A nanobody against a cyanobacterial helix-turn-helix protein

We start with a nanobody that sits with all three of its CDR loops against helices and adjoining loops of its target, a transposase putative helix-turn-helix domain-containing protein from Cyanophyceae. Every structure and binding outcome here comes from a model, and none has been measured.

The target sequence: MQSIKTKLKVNNYQKTILAKHAGVARHAYNWGLATCIKEYEETKKRPSAITLHKRLVAEVKSVNPWYYEVSKCAPQQALRDLERAFKNFLTIPSRGFPKFKKKVEKTIFI

The starting nanobody: EVQLVESGGGLVQPGGSLRLSCAASGFPLNYFYTYWVRQAPGKGLEWVSEISMRKGKTKYPDSVKGRFTISRDNAKNTLYLQMNSLRPEDTAVYYCAKDRFGGEDDGYAYRGQGTLVTVSS

A model of the two together, with the target as the first chain:
């Protein structure tokens, strides 16, 4: 491995790791929101954060190996944030329906 | 800040038609199951139509199926009930109601003040 390429990748290492954590968190949040919308439309029920986490492990992490490149807390916290967003929406008049998260800056990731 | 305001009620003859409107504010209608329910004098609430959130699938009880049509205009954030072939037993106060997005069953607690429909000769 050429040291310049290794140092360049290592020089971006912290940015890459933060971006991977942000990417997993965003993906888990958006998957959770889409899952809540679909389940609600089909059943009139919103799955709990616990149910969402179990389903994320079974359905999302199993087919997205890049989830295992970050702390397991990232997707868990994202689903807790989603539950808080729903609670806020349901109890605070000024809070809107939870929104899908967008990538903050695409160029950070390649 | 959530508000539902029903309108369009009135007196009609049997066999007549009315279109009820429900102006919603404080939430987008297409993110919730929404309903029309009615309360005849001295009776409890009766469900008369349902529309699902984004897909807009509709359901009706047999008592109104074929005569009533629920619809939604997302741009105006307004729910409608077209009522045709009205009968005296359709006389009631009509309410639009909002589900709590998978929250606890609340017996249509999120509804407006209602609009009176009287079907009488």
């Amino acid at each position: 491995m050429q040291s310049i390429k290794t140092k360049l990748k290592v020089n971006n290492y912290q940015k890459t790791i933060l971006a991977k954590h942000a990417g997993v968190a965003r993906h888990a949040y958006n998957w959770g929101l889409a899952t809540c919308i679909k389940e609600y439309e089909e059943t009139k029920k919103r799955p709990s954060a616990i149910t969402l986490h179990k389903r994320l492990v079974a359905e999302v992490k199993s087919v997205n190996p890049w989830y295992y490149e970050v702390s397991k807390c990232a997707p868990q916290q994202a689903l807790r944030d989603l539950e808080r967003a729903f609670k806020n929406f349901l109890t605070i008049p000024s809070r809107g329906f939870p929104k899908f998260k967008k990538k903050v800056e695409k160029t950070i990731f390649i | 800040e959530v508000q539902l305001v029903e309108s369009g009620g009135g007196l009609v003859q049997p066999g007549g038609s009315l279109r009820l409107s429900c102006a919603a504010s404080g939430f987008p209608l297409n993110y919730f199951y929404t309903y029309w329910v009615r309360q005849a004098p001295g009776k409890g609430l009766e469900w008369v139509s349902e529309i699902s959130m984004r897909k807009g699938k509709t359901k009706y009880p047999d008592s109104v199926k074929g005569r009533f049509t629920i619809s939604r205009d997302n741009a105006k954030n307004t729910l409608y009930l077209q009522m045709n072939s009205l009968r005296p037993e359709d006389t009631a106060v009509y309410y639009c109601a909002k589900d709590r997005f998978g929250g606890e069953d609340d017996g249509y607690a999120y509804r407006g003040q209602g609009t009176l429909v009287t079907v009488s000769s």

Residues are numbered sequentially along each chain, without an antibody scheme. In the binder's CDR1, Y31 rests on target F97 and F32 on target F89, while Y33 lies against target Y40, E41 and K44. In CDR2, E50 forms a salt bridge with target K44, M53 covers target I37, Y40 and E41, and the backbones of R54 and K55 hydrogen-bond to that same E41. In CDR3, D99 hydrogen-bonds to target Y40, and F101 sits among target C36, I37, Y40, R46, F86 and F97. Each candidate is made from and compared with the best design so far, which we call the template.

The first candidate carries G102E and is predicted to be a weaker binder. The CDR3 glycine only grazes target Y40, K44, K45 and R46, and with glutamate there the model cannot place the nanobody reliably. An acid might seem suited to such basic neighbours, so perhaps the loop needs glycine's small size or backbone freedom.

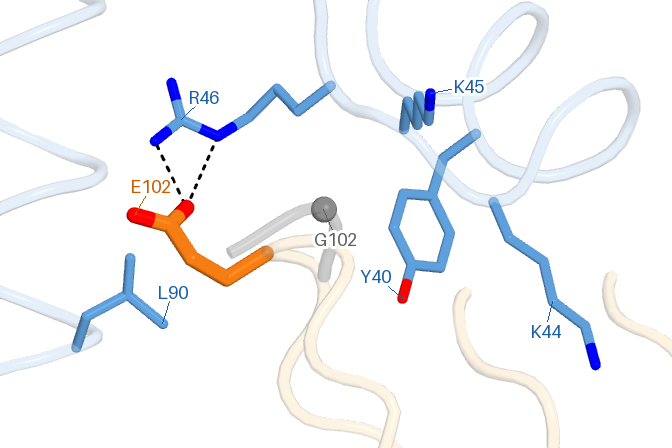
G102E near target Y40, K44, K45 and R46, with the old side chain in gray, the new one in orange and target residues in blue. These views use one predicted model apiece and draw its polar contacts as dashes; a bond that most other predictions lack is treated as absent in the text.

Next comes F101L, which is predicted to weaken binding. The phenylalanine fills a largely hydrophobic site around target Y40, F86 and F97, and its backbone hydrogen-bonds to target R46. The leucine version has no dependable pose. In this template, a smaller, nonaromatic side chain may leave too much of that site uncovered.

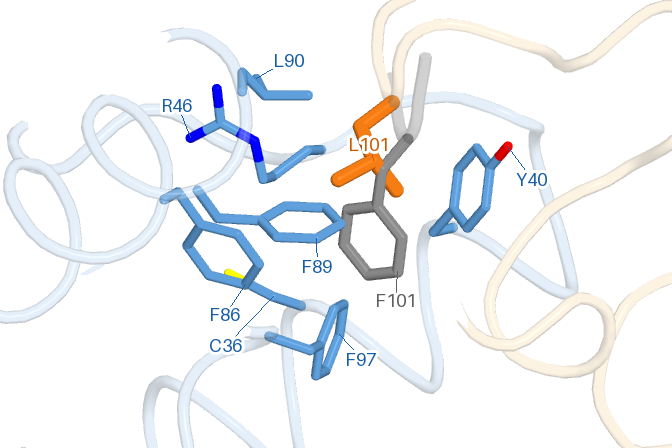
F101L among target C36, Y40, R46, F86 and F97.

With E50V, the nanobody is less likely to bind, by the model. Valine cannot replace the glutamate's salt bridge to target K44, and the binding arrangement becomes uncertain. The lost charge pair is the simplest explanation.

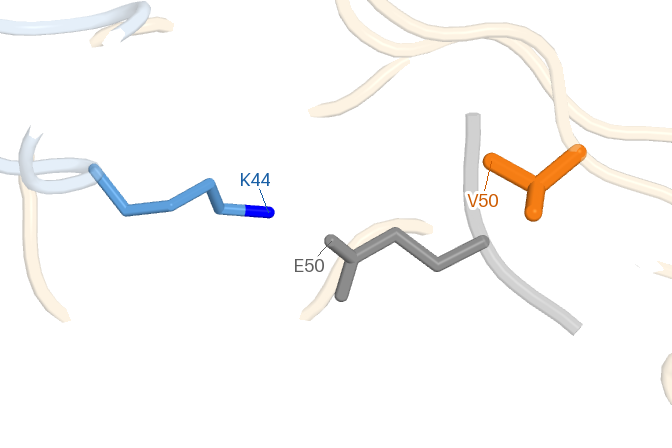
E50V beside target K44.

S52K and K55Y together are predicted to be tolerated, with no clear gain, so the template stays. The new lysine rests on target E41, which serine hardly reached, and the tyrosine keeps position 55 against E41 but loses its backbone hydrogen bond. Elsewhere, binder V2 gains contact with target F89 and P93, and binder G26 with target F97, while binder Y33 loses some contacts and E50 its salt bridge. The gains and losses appear to cancel.

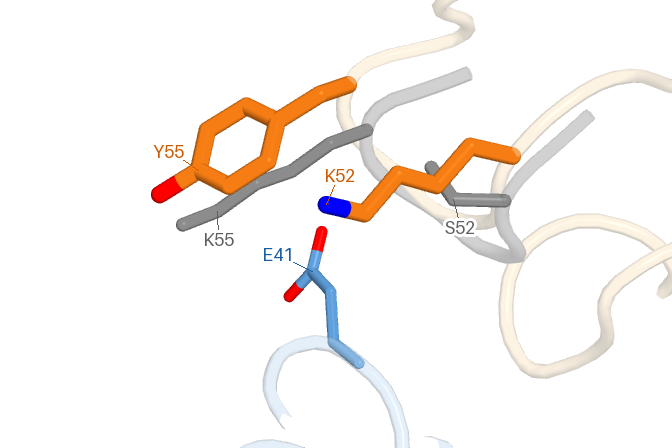
S52K and K55Y around target E41.

Pairing R100L with F101V is predicted to be severely damaging. Binder R100 only brushes target L90, whereas F101 is surrounded by target side chains, and the double mutant finds no convincing placement. We might suspect that valine is too short, though the two mutations are not separated.

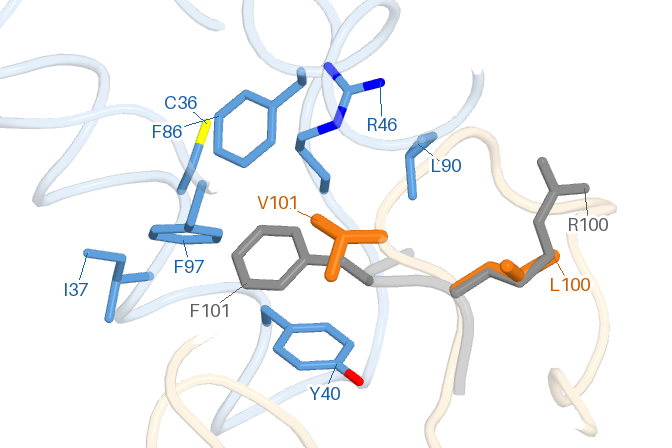
R100L and F101V with target Y40, R46, F86, L90 and F97.

F32W is expected to give a much weaker binder. The CDR1 phenylalanine leans on target F89, and with tryptophan the model no longer settles on a complex. Both are aromatic, which suggests that ring size or shape matters here.

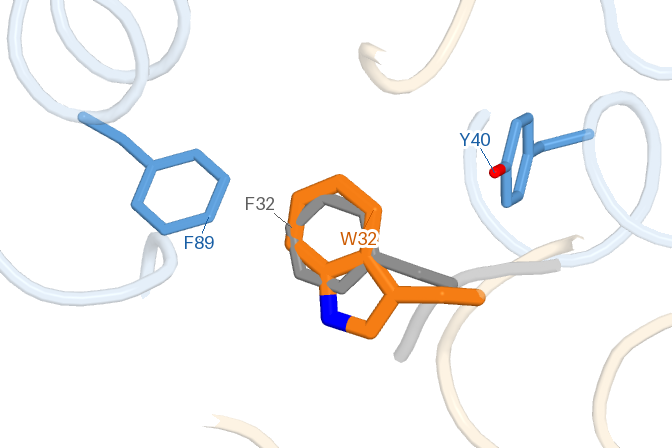
F32W next to target Y40 and F89.

G103E, in CDR3, is predicted to be advantageous. The glycine has no lasting contact with the target, but glutamate forms a salt bridge with target R46 and lies against target L90. Binder F101 gives up its contact with target C36 and its backbone hydrogen bond to R46, a cost the new interactions apparently outweigh. This candidate becomes the template.

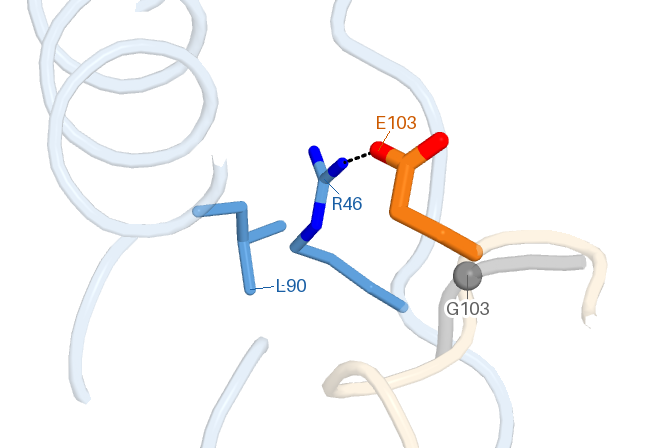
G103E with target R46 and L90.

Combining Y31L and G102F makes binding far less likely, by the model. Binder Y31 had offered a ring to target F97, and G102 had passed close to target Y40 and the basic loop beyond it. Neither replacement can be located with confidence. Bulk at 102 may disturb CDR3, in keeping with the glutamate result, but the leucine could contribute too.

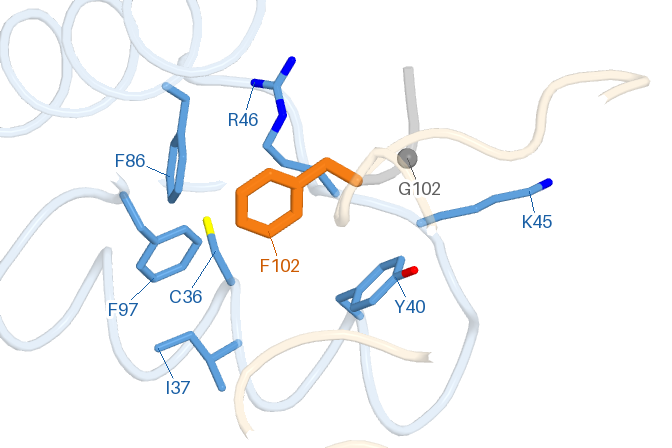
G102F near target Y40, K45, R46, F86 and F97.

M53Y with F101L leaves predicted binding about unchanged, and neither is carried forward. In this template, binder M53 touches target Y40 and E41, and tyrosine extends that to I37 and F97. Leucine at 101 keeps target Y40 and F86 but trades R46 and F97 for F89 and L90, and binder Y31 also picks up F89. Recall that F101L alone was predicted to be damaging. The new ring at 53 may compensate by covering F97, although E103 is now present as well.

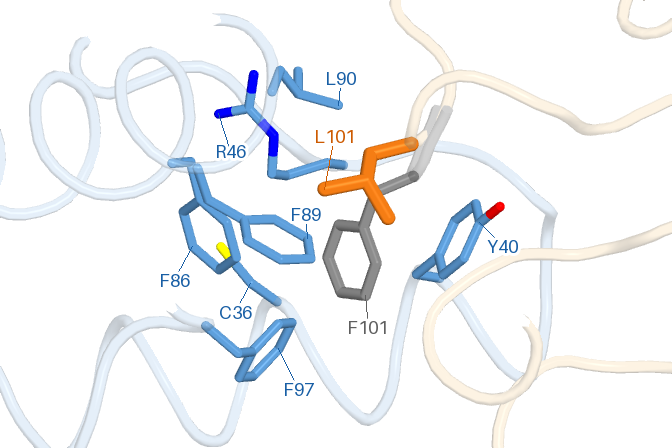
F101L with target Y40, R46, F86, F89, L90 and F97.

M53F and R54H, both in CDR2, are predicted to strengthen binding. Phenylalanine keeps methionine's contacts with target Y40 and E41 and adds I37. Histidine retains the backbone hydrogen bond to E41, but loses the I37 contact and E41 salt bridge that arginine makes in the template. A ring lying against the target helix plausibly supplies the gain, though this pair alone cannot show that. Both mutations enter the template.

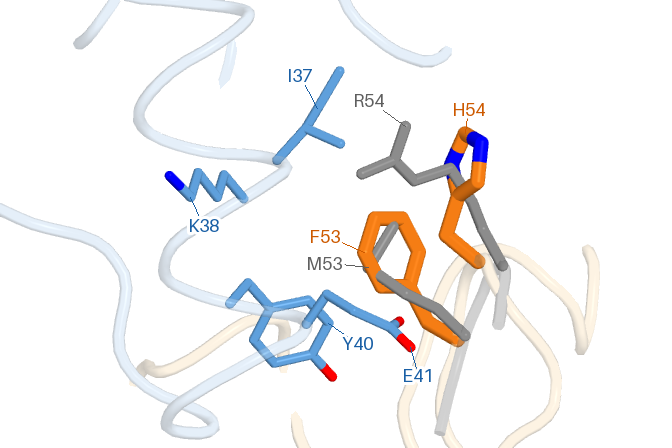
M53F and R54H along target I37, K38, Y40 and E41.

The candidate with Y33H and F101A is expected to be a far weaker binder. Binder Y33 had spanned target Y40, E41 and K44, and F101 had met target Y40, R46, F86 and F97. No trustworthy pose remains. Shrinking both rings, one to a methyl group, probably strips away much of the packing around Y40.

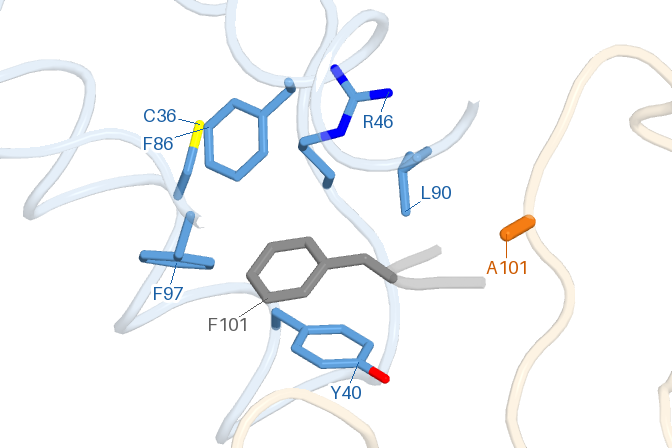
F101A, laid onto the earlier design's pose, among target Y40, R46, F86 and F97.

F32H together with E50I is predicted to weaken binding sharply. In the template, F32 touches target F89 and L90, and E50 pairs with target K44. The mutant's placement is unresolved, but chemistry suggests two costs: histidine is more polar than that hydrophobic patch would favor, and isoleucine, like valine earlier, offers the lysine no charge.

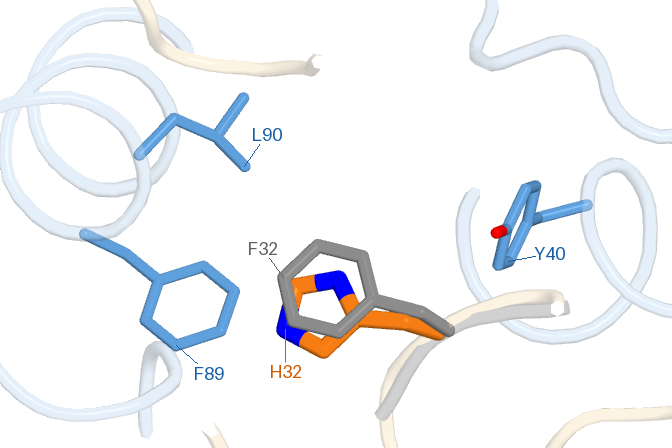
F32H, superimposed on the earlier design's pose, beside target Y40, F89 and L90.

For Y35Q with G102Q, the prediction is a large loss of binding. Binder Y35 only skims target K44, G102 has similarly light contact with Y40 and the basic loop, and the mutant has no well-defined pose. Such faint contacts do not explain the loss, and an effect on loop shape is one possibility.

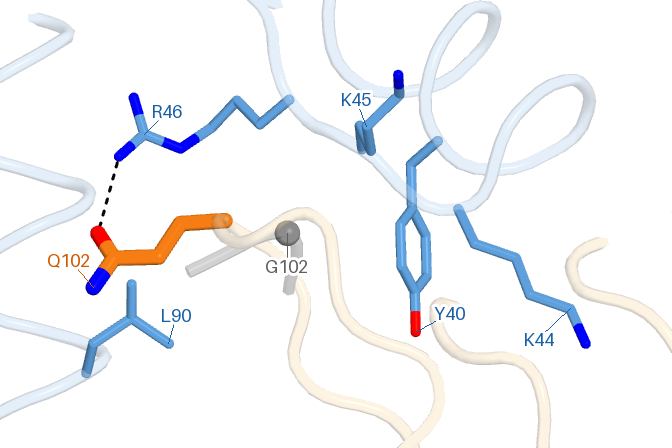
G102Q near target Y40, K44, K45 and R46.

G102N on its own is predicted to be highly damaging. Where glycine slips past target Y40, K44, K45 and R46, asparagine leaves the model unsure how the proteins meet. Since even this modest, neutral side chain fares badly, limited room or a backbone shape that favors glycine could explain every substitution tried here.

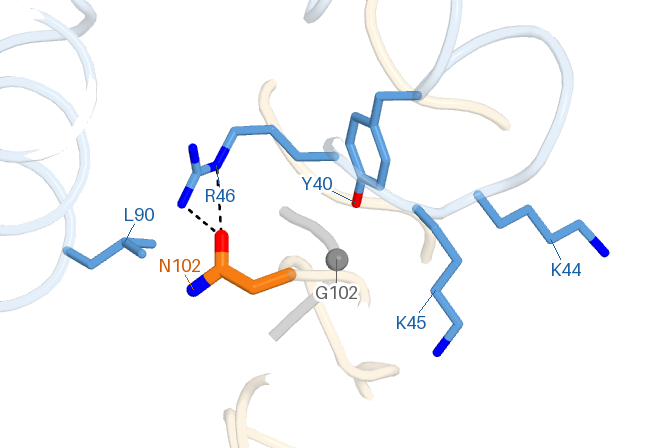
G102N alongside target Y40, K44, K45 and R46.

With Y31P and F101Y, the model finds the nanobody much less likely to bind. Yet proline still touches target F89 and F97, and tyrosine keeps phenylalanine's contacts while adding target L90. Binder F53 exchanges packing against target E41 for a backbone hydrogen bond. These contacts do not account for the drop. Proline may strain CDR1, or the added hydroxyl may be costly to bury.

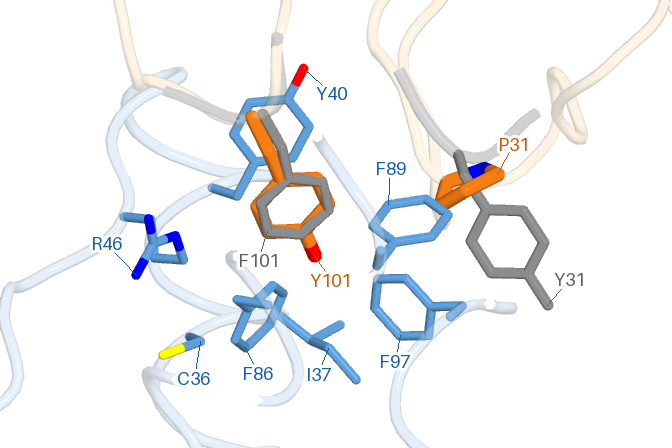
Y31P and F101Y with target Y40, R46, F86, F89 and F97.

Y33F with H54R is expected to make a stronger binder. Phenylalanine keeps the packing against target Y40, E41 and K44 and the backbone hydrogen bond to Y40, losing only the hydroxyl's bond to the E41 backbone. Arginine, back at 54, regains target I37 and keeps its own backbone bond to E41. The hydroxyl seems dispensable, but we cannot assign the gain to either mutation alone. The template now takes both.

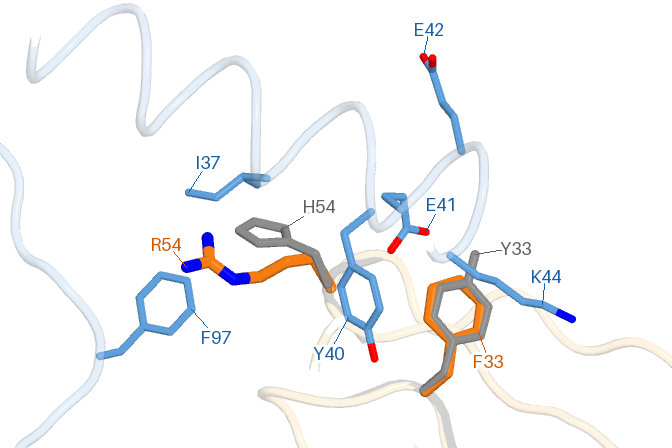
Y33F and H54R beside target I37, Y40, E41 and K44.

Y31F and F53M are together predicted to be damaging. Position 31 keeps target F97 but loses F89. Binder F53 in this template reaches target I37, Y40, E41 and F97, whereas methionine holds only Y40 and E41, with the backbone hydrogen bond intact. Thinner hydrophobic coverage at either position could be responsible.

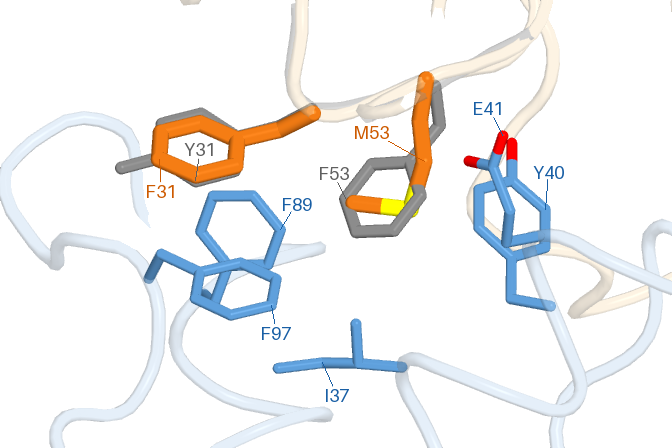
Y31F and F53M with target I37, Y40, E41, F89 and F97.

D99R with R100Y is predicted to weaken binding greatly. Binder D99 had rested on and hydrogen-bonded to target Y40, and R100 in this template bonds to the backbone of target L90. The model gives no reliable arrangement for the mutant. Reversing one charge and removing its neighbour may disrupt both bonds or reshape CDR3.

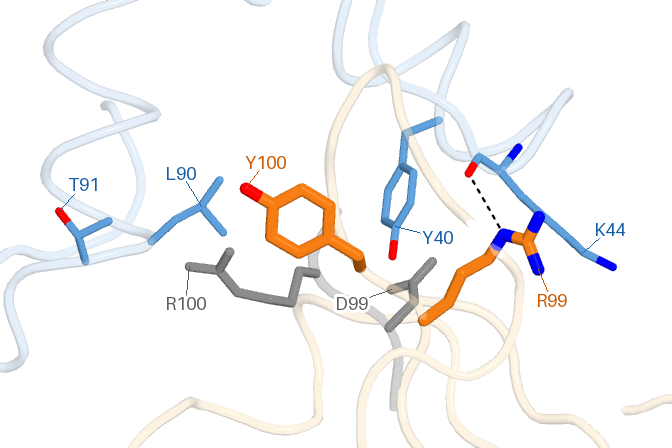
D99R and R100Y near target Y40, K44, L90 and T91.

The best design of the series therefore differs from the start by Y33F, M53F and G103E, with position 54 back at arginine. It is expected to be a much stronger binder than the starting nanobody, though the model has only moderate confidence in its interface.

Its sequence: EVQLVESGGGLVQPGGSLRLSCAASGFPLNYFFTYWVRQAPGKGLEWVSEISFRKGKTKYPDSVKGRFTISRDNAKNTLYLQMNSLRPEDTAVYYCAKDRFGEEDDGYAYRGQGTLVTVSS

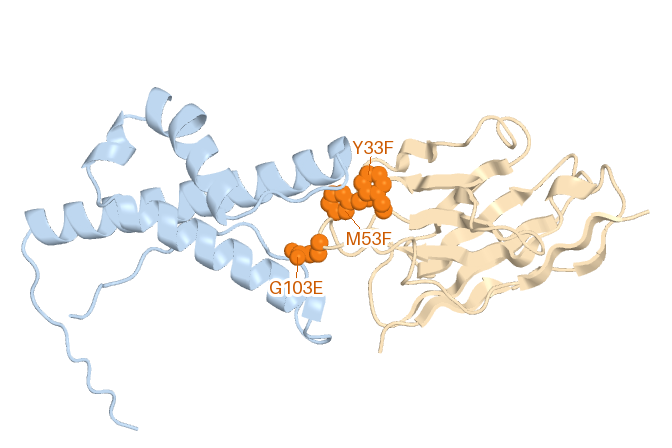
The whole final complex, with the target in pale blue, the binder in pale orange and the side chains that differ from the start as orange spheres.

So what does this target want from a binder? The predictions favor aromatic coverage of the surface formed by target I37, Y40, F86, F89, L90 and F97. Phenylalanines at binder positions 33, 53 and 101 gather around target Y40, while binder Y31 and F32 cover the patch at target F89, L90 and F97. Fit seems to matter as much as aromatic character, since tryptophan is disfavored at 32, and leucine at 101 is tolerated only in a design that also has Y53 and E103.

Around those rings, the predictions favor acids facing the target's basic loop, with binder E50 paired to target K44 and binder E103 to target R46, even though target E83 brings a like charge near the latter pair. The favored design also has hydrogen bonds from binder S52 and the CDR2 backbone to target E41, from binder D99 to target Y40, and from binder R100 to the backbone of target L90.

What the predictions most clearly advise against is replacing the binder's glycine at 102, removing the acid at 50, enlarging the ring at 32, or shrinking 101 without other changes. Proline at 31, tyrosine at 101 and arginine at 99 also call for caution, although each was seen only alongside another mutation.